An antibody Fv against Fusobacterium ribosomal protein L29

The surface covered by the antibody was a helical face of 50S ribosomal protein L29 from Fusobacterium. It ran from a group of glutamates, through a shallow stretch of threonine and glycine, to a patch of isoleucine and leucine bordered by basic side chains. All structures and outcomes described here were computed predictions, and none was measured at the bench.

Target sequence: MTKLESTKKAICGQLGIKNREMVEEKLNSLAIDMLKRKNFLKKMNMTGKKNIEELSEKYTEITGRIIQKIKEINGIL

Starting Fv: VH: QVQLQESGAGLVKPSETLSLTCGVAGGSISSYYWSWIRQPPGKGLEWIGEIYGSGRTNYNPSLKSRVTISVDTSKSQFSLKLSSVTAADTAVYYCARGFGRRYSLYVFGYWGQGTLVTVSS VL: DIQMTQSPSILSASVGDRVTITCRASQSIFGFLAWYQQKPGKAPTLVIYDGSKLQSGVPSRFSGTESGTEFTLTISSLQPDDFATYYCQQYFDLPITFGQGTKLEIK

Predicted complex (target, then binder):
């Protein structure tokens, strides 16, 4: 199972999605952003470079997108 | 580092309009979301609303009919007006900046010192 | 509106204690929760965001965890500077709402 597919399964559990077909494209888009956010968390923890402020800003932007996408899916369900 | 400071009258009569200004120093006002948050003495925090530096607003529905938030980018200030006040509006009023720039993200890393506004006849 | 319920309202503890403060959301907020510390006469200061991420400058003795709609702030070894009131805040949906607060005071 790919990281993307396992992430989509976890989202379905959290949101109570029983019929993925209705929201599959939005679910893909949300899962991709959640994986990007996870990667930024790893980079923030691992970086010895002085780009912490930039990574924090990118992390914050992705978090805002995730909130918006969750709300869009919930509006359909 | 961005710094915020509230100013305005500390005493307002019932039925009048509460008016506060938040001065922003050490950063751009136009790229961020700015909020007003209040705290009645000895009680919890209530989000009043926000403004984006371009002028777009969102208000707490509980206060929306009485709230106006505005921004003056040339003075690096944003303001709160709360009309028709009662004793229930007595609180410490804070201005705050969220994290988000493109998306409104209501995590407040920067706060003003707060100013007490008392509504009393 | 999403209600945030904190417990306990008052927590008495000694320096060196491990303390936990709980915040429960009335619905799923998907981990979009912040914790603030507030000392008398001062503005709140951000401690944790995203349920578990420490704000810059916050000591590592602070941590946040979540399970479903329940969120916990933990201080692993309480220091004198930690006696304050703590608020949780959800930022998933409007209006933004805070818990009623937990006063952490010296025993």

Residues are numbered sequentially along each chain, not by an antibody scheme. At the start, the third heavy-chain loop lay against the target between T60 and R65. Light-chain aromatic residues covered target L15, I67 and I70, while light-chain D50 and D93 paired with target R37 and K71, respectively. Each design was made from, and compared with, the best one so far, called the parent.

Carrying heavy-chain R102→K, the binder was predicted to be about unchanged in binding. The arginine had formed a salt bridge with target E61, whereas the lysine, though also positive, found no lasting partner. That bridge therefore appeared to contribute little. The parent was retained.

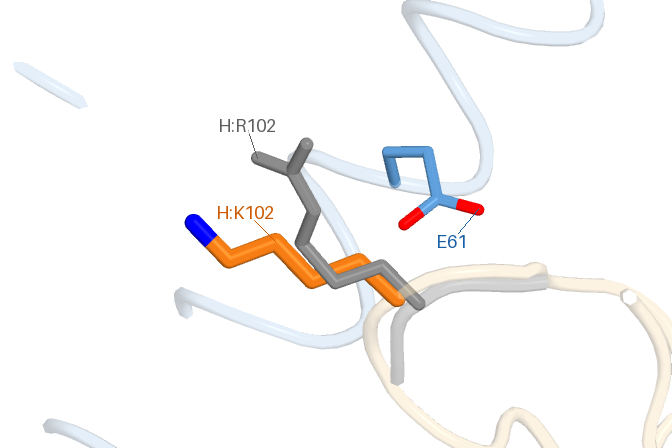
Heavy-chain R102→K beside target E61, with the old side chain in gray, the new one in orange and the target in blue. Dashes in these pictures mark polar contacts in a single prediction; some don't hold up in repeat predictions, and the text doesn't count them.

The binder with heavy-chain R101→K + R102→Y and light-chain K53→T + I96→L was expected to bind less avidly than the parent, and was discarded. The substitutions removed the bridge from heavy-chain R102 to target E61 and shortened light-chain K53, which had rested on target L41. The other two positions had made little or no contact. The variant could not be placed reliably, leaving the cause open.

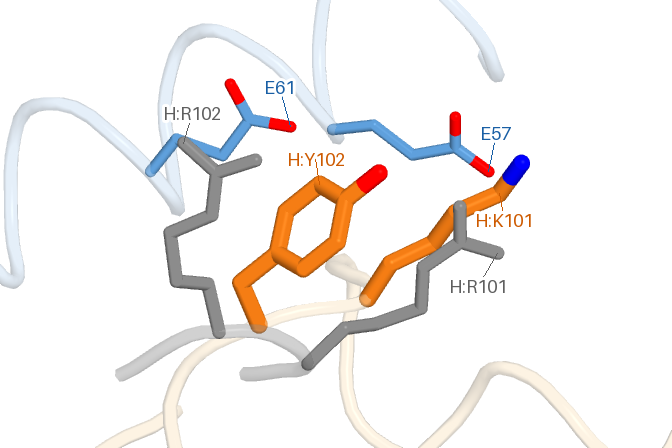
Heavy-chain R101→K + R102→Y with target E57 and E61.

As a result of heavy-chain L105→V, predicted affinity increased, and this design became the parent. Valine lay against target T60 and T63 just as leucine had, and light-chain K53 gained a contact with target Y59. Being shorter and less flexible, valine may have fitted this shallow part of the helix more easily and let the neighbouring loops settle closer.

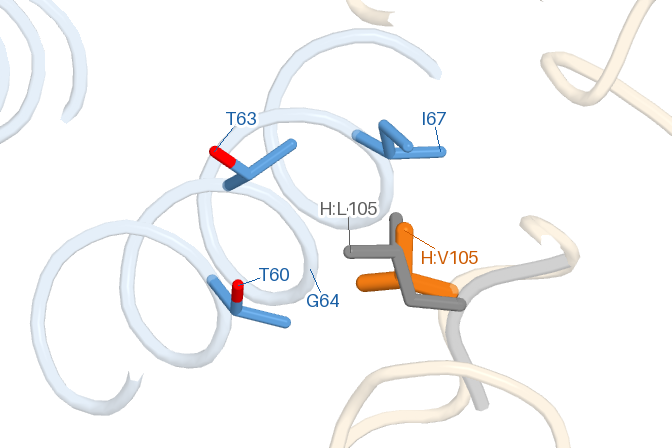
Heavy-chain L105→V with target T60, T63, G64 and I67.

When heavy-chain S31→D + F99→Q and light-chain F30→Y + G51→A were introduced, the computed verdict was improvement, and all four were carried forward. Light-chain Y30 kept the ring contacts with target Q14, L15 and I70 while adding a hydroxyl at the edge of that patch. Heavy-chain Q99 only grazed target T60, against which the phenylalanine had packed, and the other two positions stayed clear of the target. Light-chain K53 lost its recent contact with target Y59. These contacts did not explain the gain.

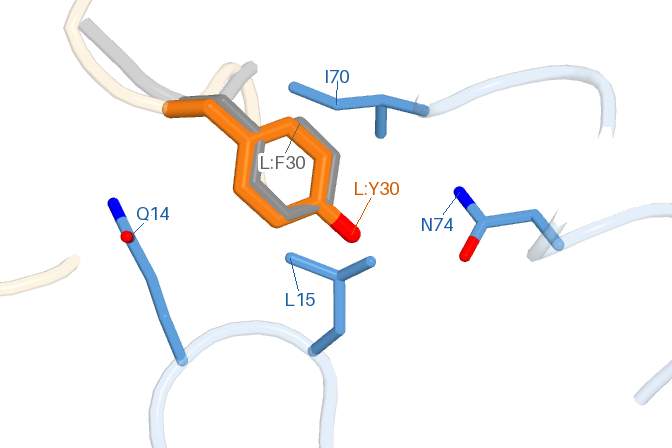
Light-chain F30→Y with target Q14, L15, I70 and N74.

Heavy-chain Y32→D + R102→G + Y103→E with light-chain D50→N seemed to diminish modelled affinity greatly, and the parent stood. No dependable complex emerged. In the parent, heavy-chain Y103 had covered target G64, R65 and Q68, and light-chain D50 had formed a salt bridge with target R37 and a hydrogen bond with target Y59. Asparagine could not supply that charge, and the new heavy-chain carboxylates would have approached target E57 and E61. Both the lost attraction and the added repulsion were plausible causes.

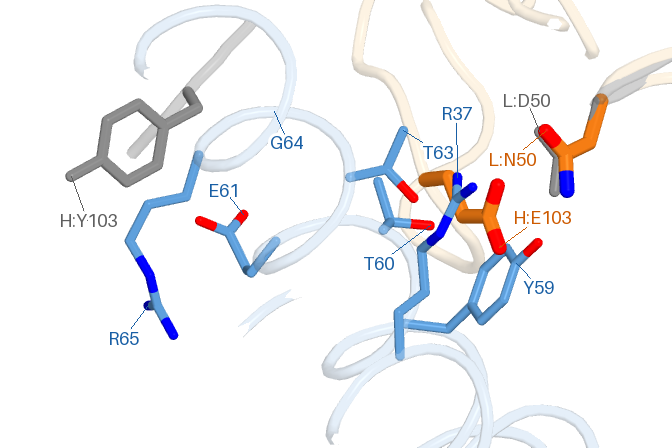
Heavy-chain Y103→E and light-chain D50→N, laid onto the parent's pose, with target R37, Y59, E61, G64 and R65.

According to the prediction, the variant with heavy-chain V105→Y and light-chain Y91→H + F92→M + L94→W bound far worse than the parent. It had no well-defined placement and was dropped. Light-chain Y91 and F92 had both lain on target I67, with the phenylalanine also reaching target I70 and K71. Their replacement may have weakened this hydrophobic cover, while tyrosine may have been too large for the seat of heavy-chain V105.

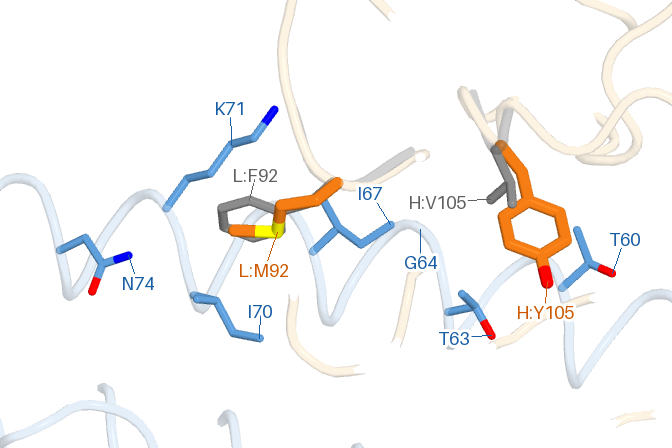
Light-chain F92→M and heavy-chain V105→Y, laid onto the parent's pose, with target T60, T63, I67, I70 and K71.

Carrying heavy-chain Y103→R alone, the binder was severely impaired in predicted binding, and the substitution was not kept. The tyrosine had lain across target G64, R65 and Q68; with arginine, the Fv could no longer be positioned with confidence. A glycine leaves the helix backbone exposed for close packing, and a long, charged side chain probably suited that surface poorly, particularly beside the like charge of target R65.

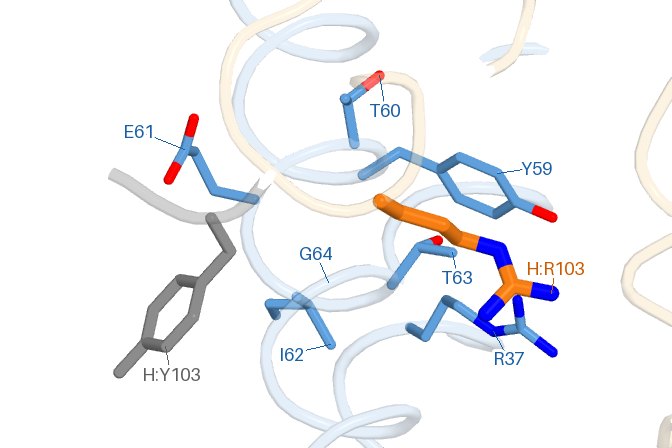
Heavy-chain Y103→R, laid onto the parent's pose, with target T60, E61, T63 and G64.

The binder with heavy-chain R101→P and light-chain Y30→F + K53→L + Y91→F was expected to bind much less avidly than the parent, which was retained. In that parent, heavy-chain R101 made a salt bridge with target E57 and a backbone hydrogen bond with target E61. Proline, with neither a charge nor an amide hydrogen, merely leaned on target E57 and may have distorted the loop, although heavy-chain Y103 gained contact with target E61. The light-chain replacements kept their packing except that against target Q14. Proline was thus a likely cause, but was not tested alone.

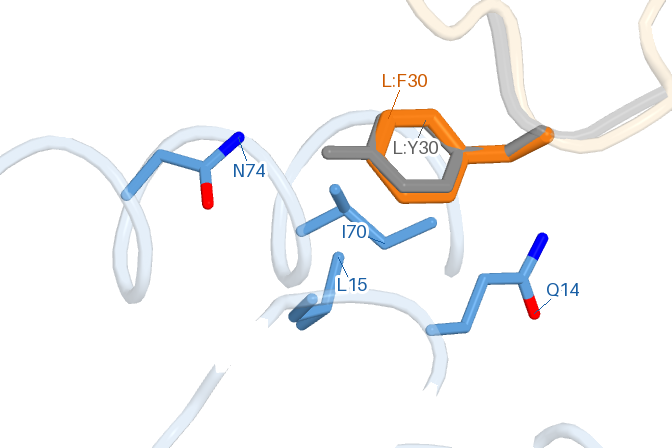
Light-chain Y30→F with target Q14, L15, I70 and N74.

As a result of heavy-chain R101→Y + Y103→N and light-chain F32→Y + K53→V, computed affinity decreased sharply, and the design was set aside without a credible binding geometry. It gave up the heavy-chain salt bridge to target E57 and the ring over target G64. Light-chain F32 had nestled against target T63, I67 and I70, where an added hydroxyl might have been costly to bury. These effects could not be separated.

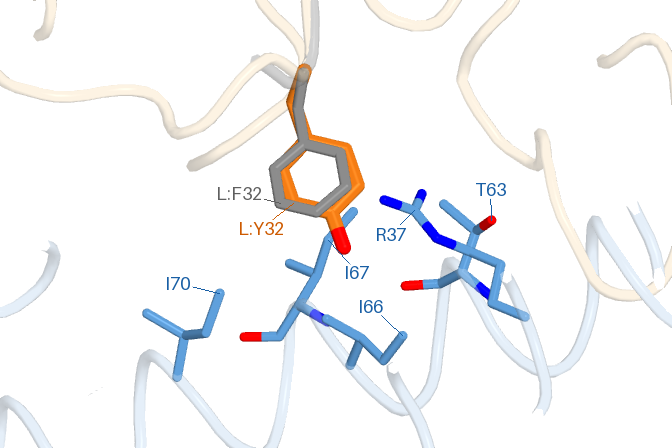
Light-chain F32→Y, laid onto the parent's pose, with target T63, I66, I67 and I70.

When heavy-chain R102→Y + Y103→T and light-chain I96→A were introduced, the predicted verdict was improvement, giving a new parent. Heavy-chain Y102 only brushed target E61, losing the backbone hydrogen bond made by the arginine. Heavy-chain T103 packed against target T60 and E61 instead of G64, R65 and Q68, and light-chain position 96 remained out of contact. Elsewhere, target E57 gained a hydrogen bond and packing from heavy-chain Y32 and a salt bridge from heavy-chain R97. The loop seemed to have reseated on the acidic end of the site, although no single substitution could take the credit.

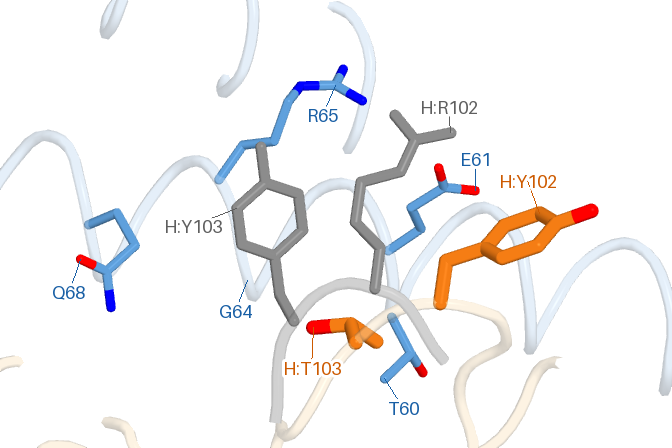
Heavy-chain R102→Y + Y103→T with target T60, E61, G64, R65 and Q68.

Heavy-chain R101→E with light-chain F32→W + D50→L appeared to diminish predicted affinity greatly, and the design, whose placement was uncertain, was rejected. Leucine could reproduce neither the salt bridge from light-chain D50 to target R37 nor its hydrogen bond to target Y59. Tryptophan may have crowded target T63, I67 and I70, and the glutamate put a negative charge where arginine had skirted target E57 and E61.

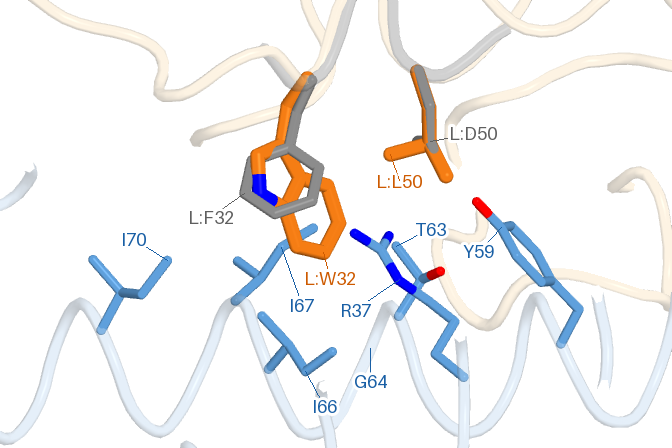
Light-chain F32→W + D50→L, laid onto the parent's pose, with target R37, Y59, T63, I67 and I70.

According to the prediction, the variant with heavy-chain R101→K + T103→I and light-chain Y30→E + Y49→K bound far worse than the parent, and it was not pursued. In the parent, light-chain Y30 lay on target L15 and I70 and hydrogen-bonded to target N74, while light-chain Y49 lay on target Y59. With both rings gone, the Fv was modelled in a different position. Heavy-chain K101 paired with target E25, heavy-chain I103 met target S29 and I32, and light-chain E30 paired with target K3. The new salt bridges evidently did not make up for the original interface.

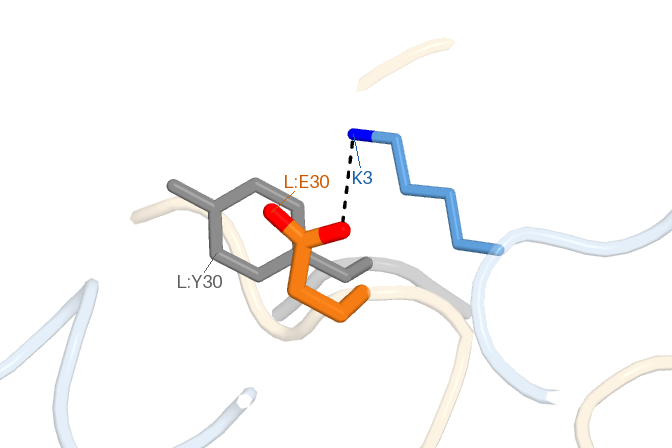
Light-chain Y30→E with target K3, the parent laid onto the variant's pose.

Carrying heavy-chain R97→S + Y102→R and light-chain F32→I + K53→G, the binder was strongly impaired in modelled binding, and the parent remained. Target E57 lost both heavy-chain R97 and Y32 as partners, and heavy-chain Q99 came away from target T60. Light-chain I32 reached only target I67, where phenylalanine had also spanned T63 and I70. Light-chain G53 left target L41, although light-chain Y49 took up contact there. The decline probably reflected thinner contact by both chains.

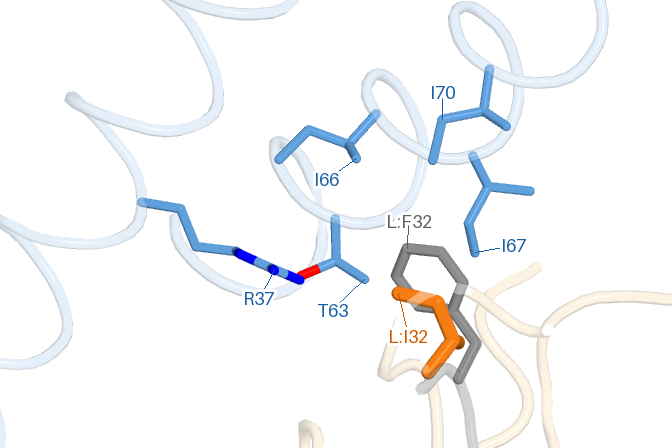
Light-chain F32→I with target T63, I66, I67 and I70.

The binder with heavy-chain V107→I was expected to bind about as avidly as the parent, which was kept. Valine had made no persistent contact, and the extra carbon of isoleucine just reached target T60, apparently too lightly to matter.

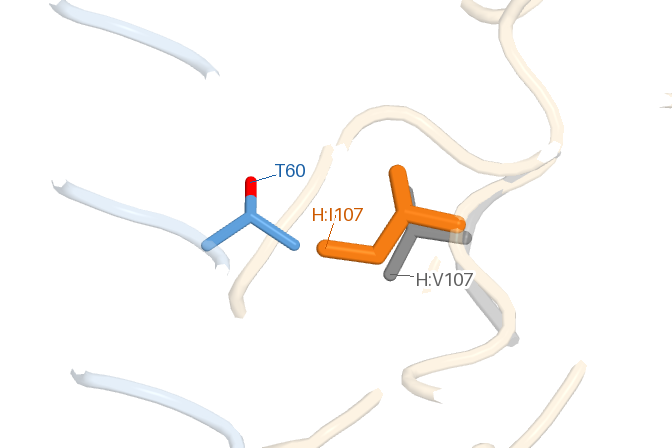
Heavy-chain V107→I with target T60.

As a result of heavy-chain Y106→K + V107→I and light-chain G31→V + L94→S, predicted affinity increased, and the substitutions were adopted. Heavy-chain I107 again grazed target T60, and light-chain V31 just reached target R37. The other two positions had no stable contact before or after. Since the isoleucine alone had made little difference, the gain presumably required at least one of its companions, but the contacts did not show how.

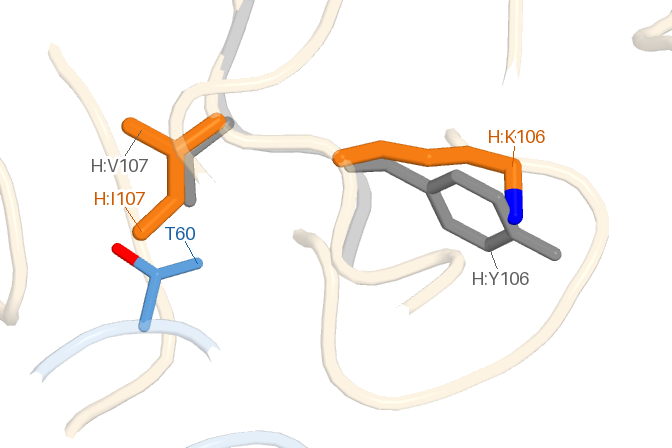
Heavy-chain Y106→K + V107→I with target T60.

This design was the best overall, with a confidently modelled interface and far better predicted binding than the starting Fv. It carried heavy-chain S31→D + F99→Q + R102→Y + Y103→T + L105→V + Y106→K + V107→I and light-chain F30→Y + G31→V + G51→A + L94→S + I96→A.

Final Fv: VH: QVQLQESGAGLVKPSETLSLTCGVAGGSISDYYWSWIRQPPGKGLEWIGEIYGSGRTNYNPSLKSRVTISVDTSKSQFSLKLSSVTAADTAVYYCARGQGRYTSVKIFGYWGQGTLVTVSS VL: DIQMTQSPSILSASVGDRVTITCRASQSIYVFLAWYQQKPGKAPTLVIYDASKLQSGVPSRFSGTESGTEFTLTISSLQPDDFATYYCQQYFDSPATFGQGTKLEIK

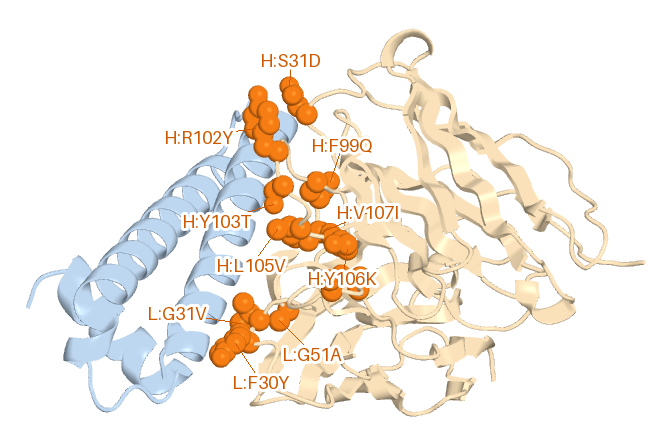
The whole final complex, with the target in pale blue, the binder in pale orange and side chains that differ from the start as orange spheres.

Over the hydrophobic patch of target L15, I67 and I70, the predictions favored aromatic side chains, supplied by light-chain Y30, F32 and F92. Around it they favored carboxylates at light-chain 50 and 93 for target R37 and K71, with light-chain Y49 on target Y59 and light-chain K53 on target L41. The shallow middle, around target T60 and T63, suited compact, uncharged residues such as heavy-chain V105 and T103, with heavy-chain Q99 alongside. At the acidic end, heavy-chain R97 and Y32 held target E57 and heavy-chain Q1 hydrogen-bonded to target E53, whereas a salt bridge from heavy-chain 102 was dispensable.

The predictions most directly disfavored arginine at heavy-chain 103. On the weaker evidence of combined substitutions, they also argued against acidic residues facing target E57 and E61, proline at heavy-chain 101, a bulky ring at heavy-chain 105, loss of the charge at heavy-chain 97 or light-chain 50, and replacement of light-chain F32 or removal of the aromatic rings around it.